The target was a bacterial YdhG-like domain-containing protein.

Target sequence: MAKKAAAPAKKTAPVKKPPSATPAKPAAKPGLLSGDNPQIAKADGDAPVQAYIAAIPDDWRRTLCARLDALVESNVPQVTKAVRWNSPFYGIAGQGWFLGYHVFAKFIKVSFFKGASLNPAPAGGTGEDARWVNLHEGGLDEAQMVTWIRQAAALPGWGKN

Starting minibinder sequence: QRASPETIKEMAKEYKVFLKFRRAVMKANGGINTPALQKKFKVIVKPIFGDEEERIEEYLKKQ

A model of the two together, with the target as the first chain:
Amino acid sequence: MAKKAAAPAKKTAPVKKPPSATPAKPAAKPGLLSGDNPQIAKADGDAPVQAYIAAIPDDWRRTLCARLDALVESNVPQVTKAVRWNSPFYGIAGQGWFLGYHVFAKFIKVSFFKGASLNPAPAGGTGEDARWVNLHEGGLDEAQMVTWIRQAAALPGWGKN
Amino acid sequence: QRASPETIKEMAKEYKVFLKFRRAVMKANGGINTPALQKKFKVIVKPIFGDEEERIEEYLKKQ
């Protein structure tokens, strides 16, 4: 069955005529970020986040991301989810994003976009707002994560949602 | 507080992919890094690389 994509246009505006030379690729759709991180087209909702998690190799990284997603869901009943730039984002509509993560080969970087305001602040980062923590094989400190999620969801987030 | 050297090394691998993506977007925009594009790149950089972008770039220059 032919592929069906949300961003189907491979062609761009110049009036391309079939019998003439195709111009050098002027305004092609840029590729998504790639690497060890799953490539999931940007989209709103739970479904793309679940697709992202399912695309993680079947190892400790998928397990921890699935658990993190579940912790957010159970502690923030009105959470809004999205995938942006091959990364899950979690926020509250109209309040901005409070948490996002990205999968690397050796860790999962979990970012609290206003993490400097959390108590205790996650140790990763030196900026005024964002803080992060790396999850490694061996697990997730769930009690600490729940505390951070609850605090972060109660604060103004980052960006527009 | 600052990322460990090992963390920087791992992020640098993903950052090379981002640089390839950024170069492609810039080329599609005639080589012009408009304020709108700069904002788009920050939206990508912040959740993935946080505030370590300068350190990652320094690491890559020494490779």

Nothing was measured at the bench; all structures and effects on binding were computed predictions.

## Round 1: E10R

Binder E10, in helix 1, lay against target K106 and F107 and formed a salt bridge with K106. Introducing E10R gave a large decline in predicted binding, and the starting design remained the baseline. The variant could not be placed reliably on the target. Reversing the charge probably turned an attraction to the lysine into a repulsion.

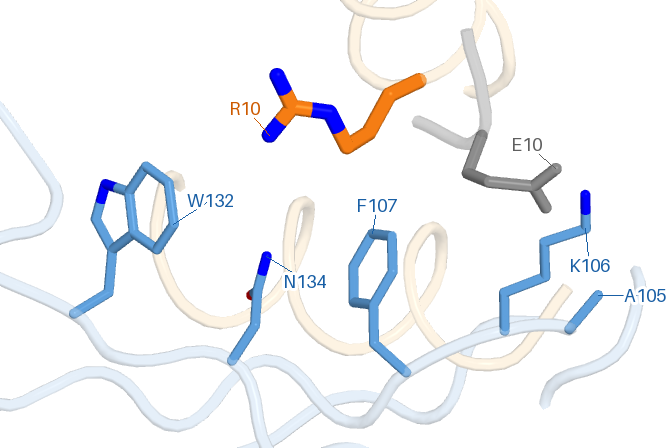
E10R overlaid on the earlier pose near target K106 and F107, with the old side chain gray, the new one orange and target residues blue. Here and below, any dashes link polar atoms that lie close in one sampled model; the discussion ignores those that don't recur across predictions.

## Round 2: I48G

I48G removed a helix 2 side chain that rested on target L33 and H102, at a position whose backbone hydrogen-bonded to target K109. The predicted result was a severe impairment, and the mutation was dropped. No dependable bound structure emerged. Glycine offers no hydrophobic side chain and tends to loosen helices, either of which could explain the loss.

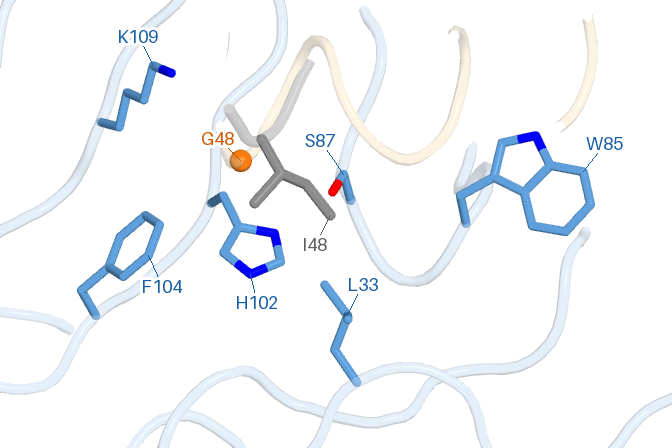
I48G beside target L33, H102 and K109.

## Round 3: E14H+V25Y

Both mutations fell in helix 1, where E14 touched target F104 and V25 had no lasting target contact. Calculations indicated that E14H+V25Y strongly favored complex formation, and the pair entered the baseline.

H14 packed against target L33 and F104 and hydrogen-bonded to target H102 and the S34 backbone. The binder shifted: its E10 left target K106 and gained S34, F104 and a hydrogen bond to the A105 backbone, while its N-terminus released target G125 and W132. Histidine, a flat ring with polar nitrogens, plausibly suited this partly hydrophobic, partly polar patch. Y25 made no steady contact, but the round did not separate the two contributions.

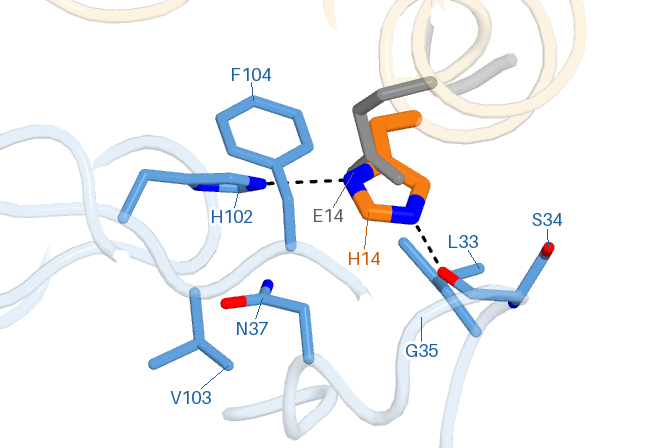
E14H among target L33, S34, H102 and F104.

## Round 4: I44T

Binder I44, in helix 2, sat against target W85 and W158. Relative to the baseline, I44T greatly weakened the modelled association and was not kept. T44 reached only W85, and the binder moved, costing its E10 the contacts with target S34 and A105. A smaller, polar side chain was probably a poor partner for two tryptophan rings.

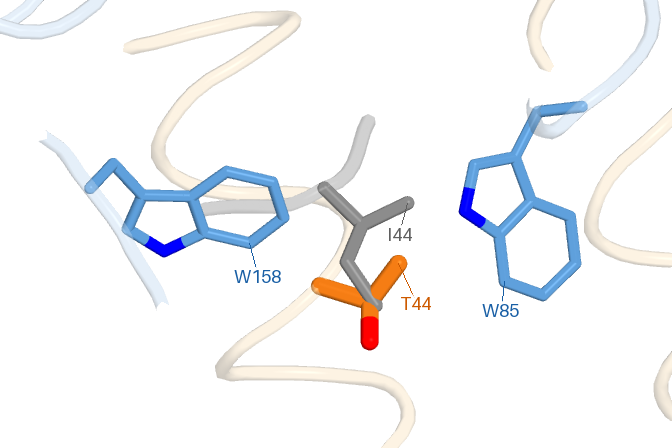
I44T next to target W85 and W158.

## Round 5: H14L

H14L replaced the histidine that touched target L33 and F104 and hydrogen-bonded to S34 and H102. Predicted binding was much lower, so H14 stayed. In a shifted pose, L14 contacted target L33 and H102 but made neither hydrogen bond. This suggested that hydrophobic bulk alone could not stand in for the polar ring.

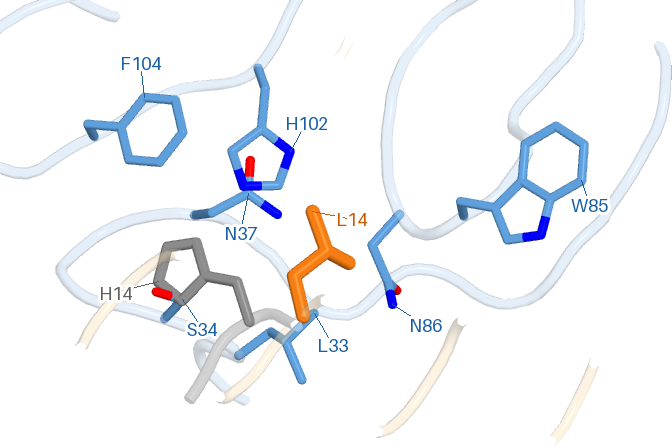
H14L with target L33, S34, H102 and F104.

## Round 6: E6I+D51A

Binder E6, in helix 1, grazed target K106, while binder loop residue D51 leaned on target W132. Introducing E6I+D51A brought a steep fall in expected binding, and neither mutation was retained. The variant had no trustworthy placement. Losing two negative charges may have reduced attraction to this lysine-rich target, although the cost could not be assigned to either site.

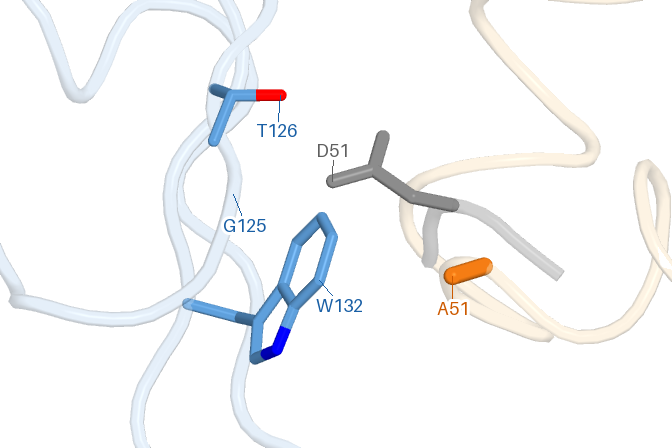
D51A near target G125, T126 and W132.

## Round 7: M11L+I44L

M11L+I44L altered one residue in each helix: M11 had contacted target F104, and I44 target W85 and W158. The forecast was a major impairment, leaving the baseline unchanged. L11 still met F104, and L44 kept both tryptophans and added target F89. Binder I48 lost target W85, but other contacts appeared, so the contacts did not readily explain the result.

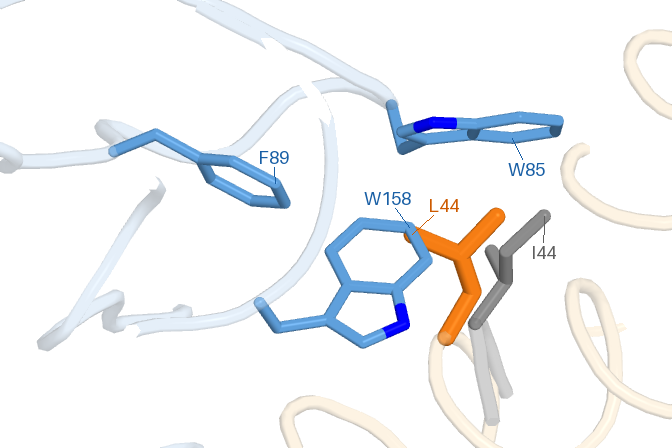
I44L beside target W85, F89 and W158.

## Round 8: E10Y

In the baseline, E10 nestled against target S34, G35, F104 and A105 and hydrogen-bonded to the A105 backbone. By calculation, E10Y strongly disfavored complex formation, and it was set aside. No reliable pose was found. The bulky ring may have fitted poorly where a carboxylate had approached the target backbone.

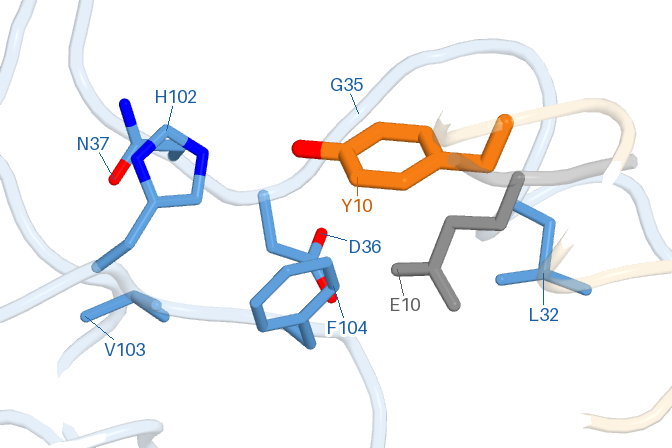
E10Y near target G35, N37 and F104.

## Round 9: F18I+F49M

Binder F18, in helix 1, only brushed target W85, and F49, in helix 2, lightly touched target F104 and K109. Compared with the baseline, F18I+F49M sharply weakened the predicted association, so both phenylalanines stayed. The bound arrangement became uncertain. Such faint contacts hardly accounted for this; one or both rings may instead have supported the binder's own fold.

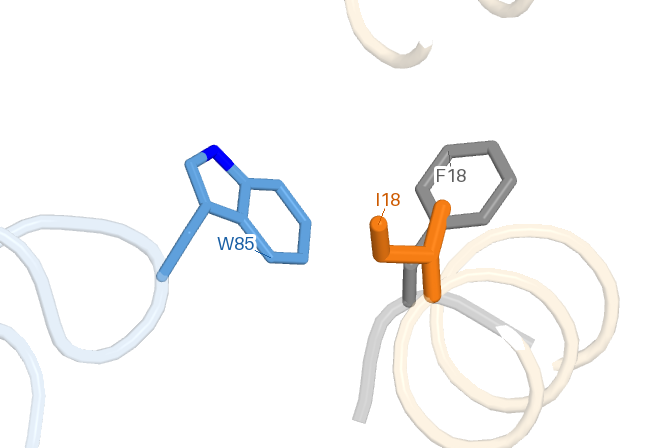
F18I overlaid on the earlier pose beside target W85.

## Round 10: E10S+H14S

E10S+H14S shortened two helix 1 neighbors that flanked target F104, with E10 hydrogen-bonded to target A105 and H14 to target S34 and H102. Computed binding was lower, and the baseline held. S10 scarcely reached A105, whereas S14 retained a hydrogen bond to H102. That surviving bond may have limited the damage, but the serines apparently covered too little of the patch.

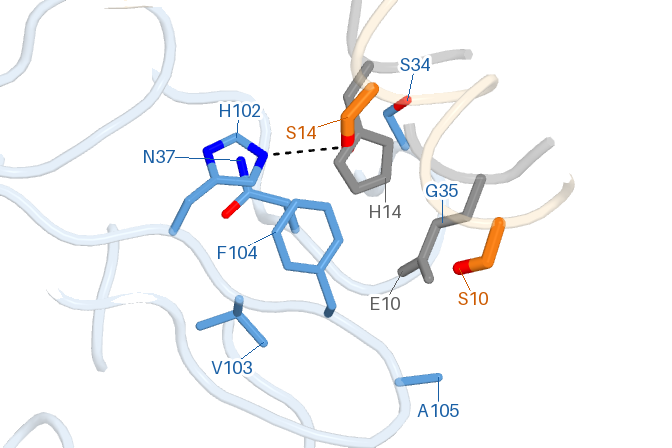
E10S+H14S among target S34, H102, F104 and A105.

## Round 11: E10K+H14M

The same two binder residues, which together spanned target L33 to G35, H102, F104 and A105, next became lysine and methionine. With E10K+H14M came a large drop in predicted binding, and the pair was discarded. No convincing complex was obtained. Lysine reversed the charge and methionine lacked histidine's ring nitrogens, so the local hydrogen bonding was probably disrupted.

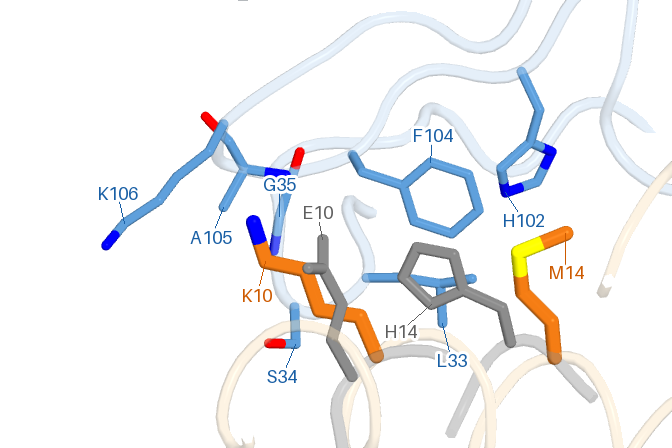
E10K+H14M overlaid on the earlier pose near target S34, H102, A105 and K106.

## Round 12: H14P+G50D

H14P+G50D replaced the histidine bonded to target S34 and H102, along with a loop glycine that skimmed target K109 and W132. A severe impairment was predicted, and neither mutation was carried forward. The binder's position could not be established. Proline probably distorted helix 1, and losing glycine may also have strained the loop.

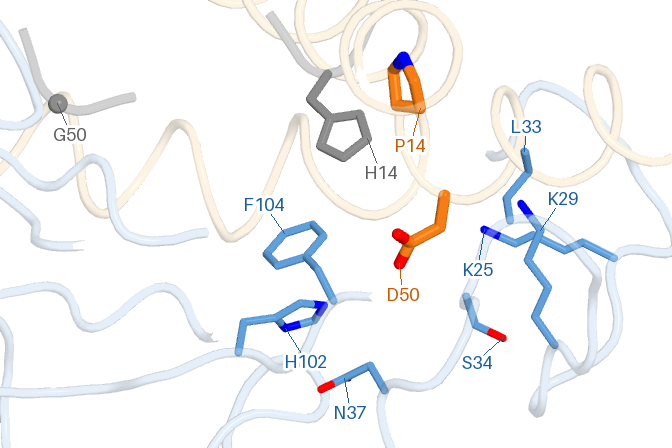
H14P+G50D, with target L33, S34, H102 and F104 drawn.

## Round 13: D51E

Loop residue D51 touched only target W132 in the baseline. The calculations showed D51E strongly favoring complex formation, and it joined E14H+V25Y in a new baseline.

E51 kept W132, packed against target G125 and T126, and hydrogen-bonded to both the backbone and side chain of T126. The extra methylene probably let the same charge reach this target loop. Contacts also changed farther away: binder V17 gained target L33 and binder F18 gained target W85 and H102, while binder P47 lost target F113 and its hydrogen bond to S111.

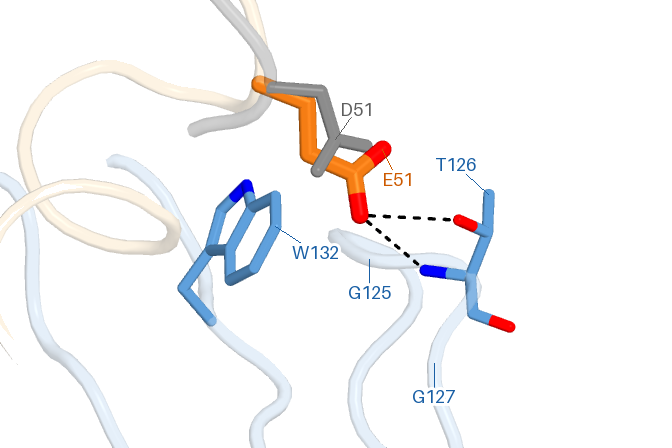
D51E near target G125, T126 and W132, with the earlier binder overlaid on the variant's pose.

## Round 14: Y25D

By this stage, binder Y25 hydrogen-bonded to target K42 and rested on target W85. Relative to the baseline, Y25D left the modelled association essentially unaltered, and Y25 was retained. D25 made only glancing contact with W85. The tyrosine's contacts therefore seemed dispensable, which pointed indirectly to H14 as the main contributor in round 3.

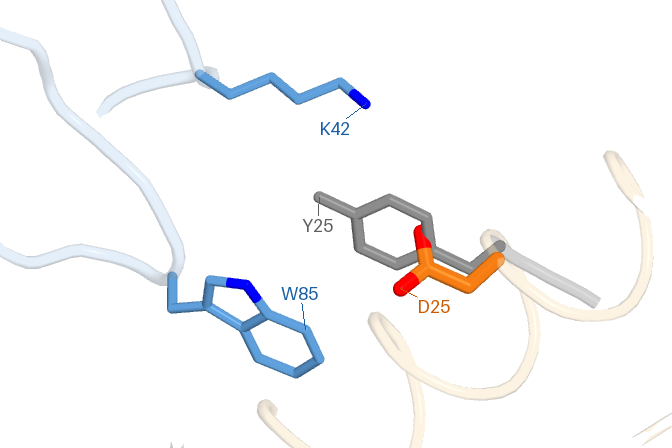
Y25D beside target K42 and W85.

## Round 15: I44W

Binder I44 now lay among target W85, F89 and W158. For I44W, expected binding was far lower, and isoleucine stayed. W44 kept W85 and F89 and reached target S87, G100, Y101 and F113, but lost W158. Binder Y25 and F41 also lost target W85. The large ring apparently made its new contacts at the expense of the surrounding fit.

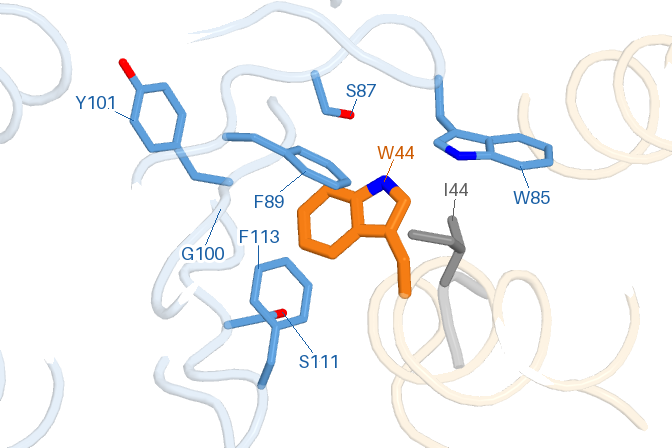
I44W among target W85, S87, F89 and F113.

## Round 16: F18Q+Y25W

Binder F18 and Y25 both touched target W85; F18 also met target H102, and Y25 bonded to target K42. Introducing F18Q+Y25W produced a large decline in computed binding, so the baseline stood. Both new residues contacted W85, and Q18 hydrogen-bonded to its backbone, but their links to H102 and K42 were gone. Since position 25 had tolerated aspartate, losing the F18 ring was the likelier cause, though the bulk of W25 could not be excluded.

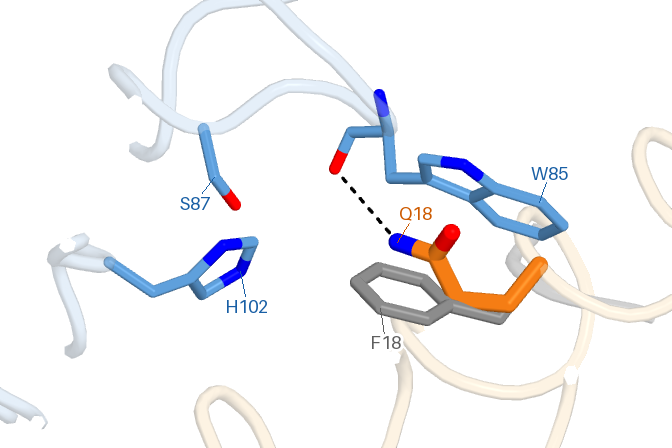
F18Q near target W85, S87 and H102.

## Round 17: T7K

T7K replaced a compact residue, early in helix 1, that sat against target F107. The prediction was a heavy impairment, and T7 was kept. The variant yielded no credible pose. A long, positive side chain may have been ill suited to an aromatic contact close to target K106 and K109.

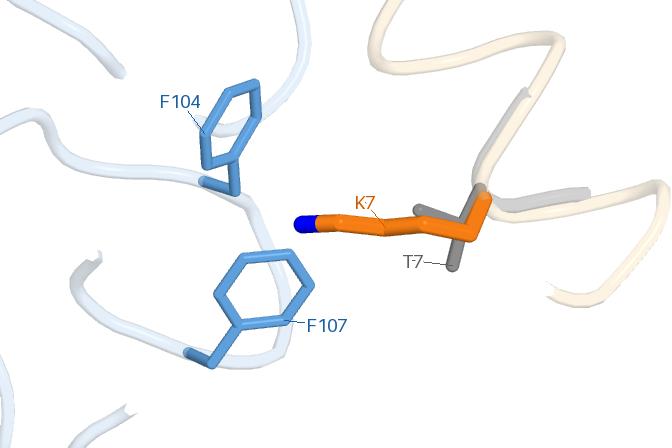
T7K overlaid on the earlier pose beside target F104 and F107.

## Round 18: M11L+I44V

Binder M11 contacted target F104, while I44 met target W85, F89 and W158. Calculations indicated that M11L+I44V strongly disfavored complex formation, and the pair was not adopted. L11 kept F104, and V44 kept both tryptophans but lost F89. Valine may have underfilled the site. However, M11L was also present in round 7 and was never tested alone, so it could have contributed to both losses.

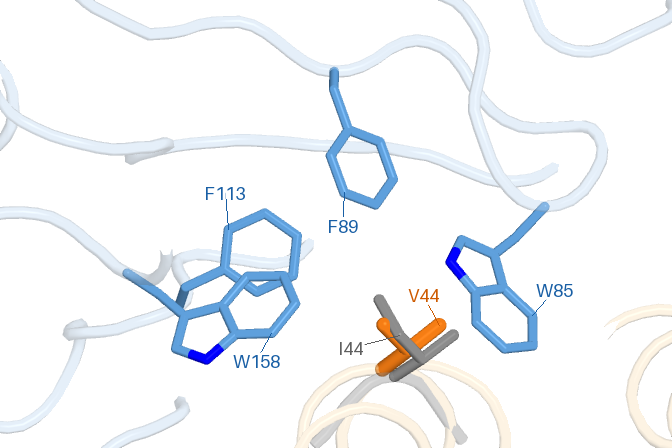
I44V with target W85, F89 and W158.

## The resulting design

The best design overall was E14H+V25Y+D51E, predicted to bind far better than the start, with a confidently modelled interface.

Final sequence: QRASPETIKEMAKHYKVFLKFRRAYMKANGGINTPALQKKFKVIVKPIFGEEEERIEEYLKKQ

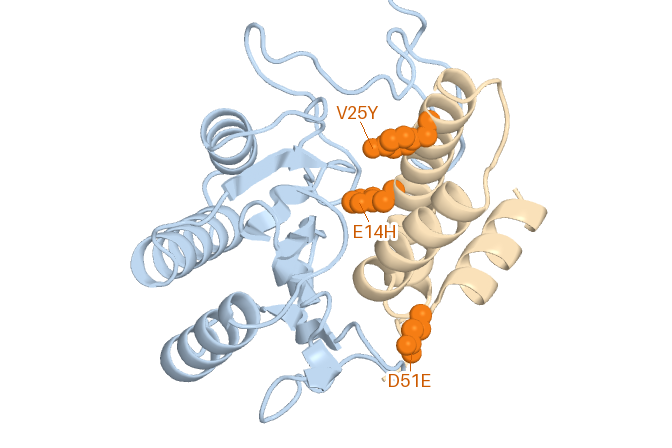
The whole final complex, with the target pale blue, the binder pale orange and the side chains that differ from the start as orange spheres.

Along helix 1, the predictions favored side chains that combined packing with hydrogen bonds: glutamate at position 10 against the backbone of target G35 and A105, and histidine at 14 among target L33, S34, H102 and F104. Threonine was preferred to lysine at 7, beside target F107. Methionine at 11 and phenylalanine at 18 also appeared worth keeping, though only on the evidence of paired mutations, whereas position 25 accepted either tyrosine or aspartate.

On helix 2, they favored medium-sized hydrophobic residues, with isoleucine at 44 against target W85, F89 and W158 and isoleucine at 48 against target H102 and F104. In the following loop, they favored glutamate at 51, long enough to reach target T126. The changes to avoid, by these predictions, were positive charge at 7 or 10, a bulky ring at 10, loss of hydrogen bonding at 14, a polar or oversized residue at 44, and glycine at 48.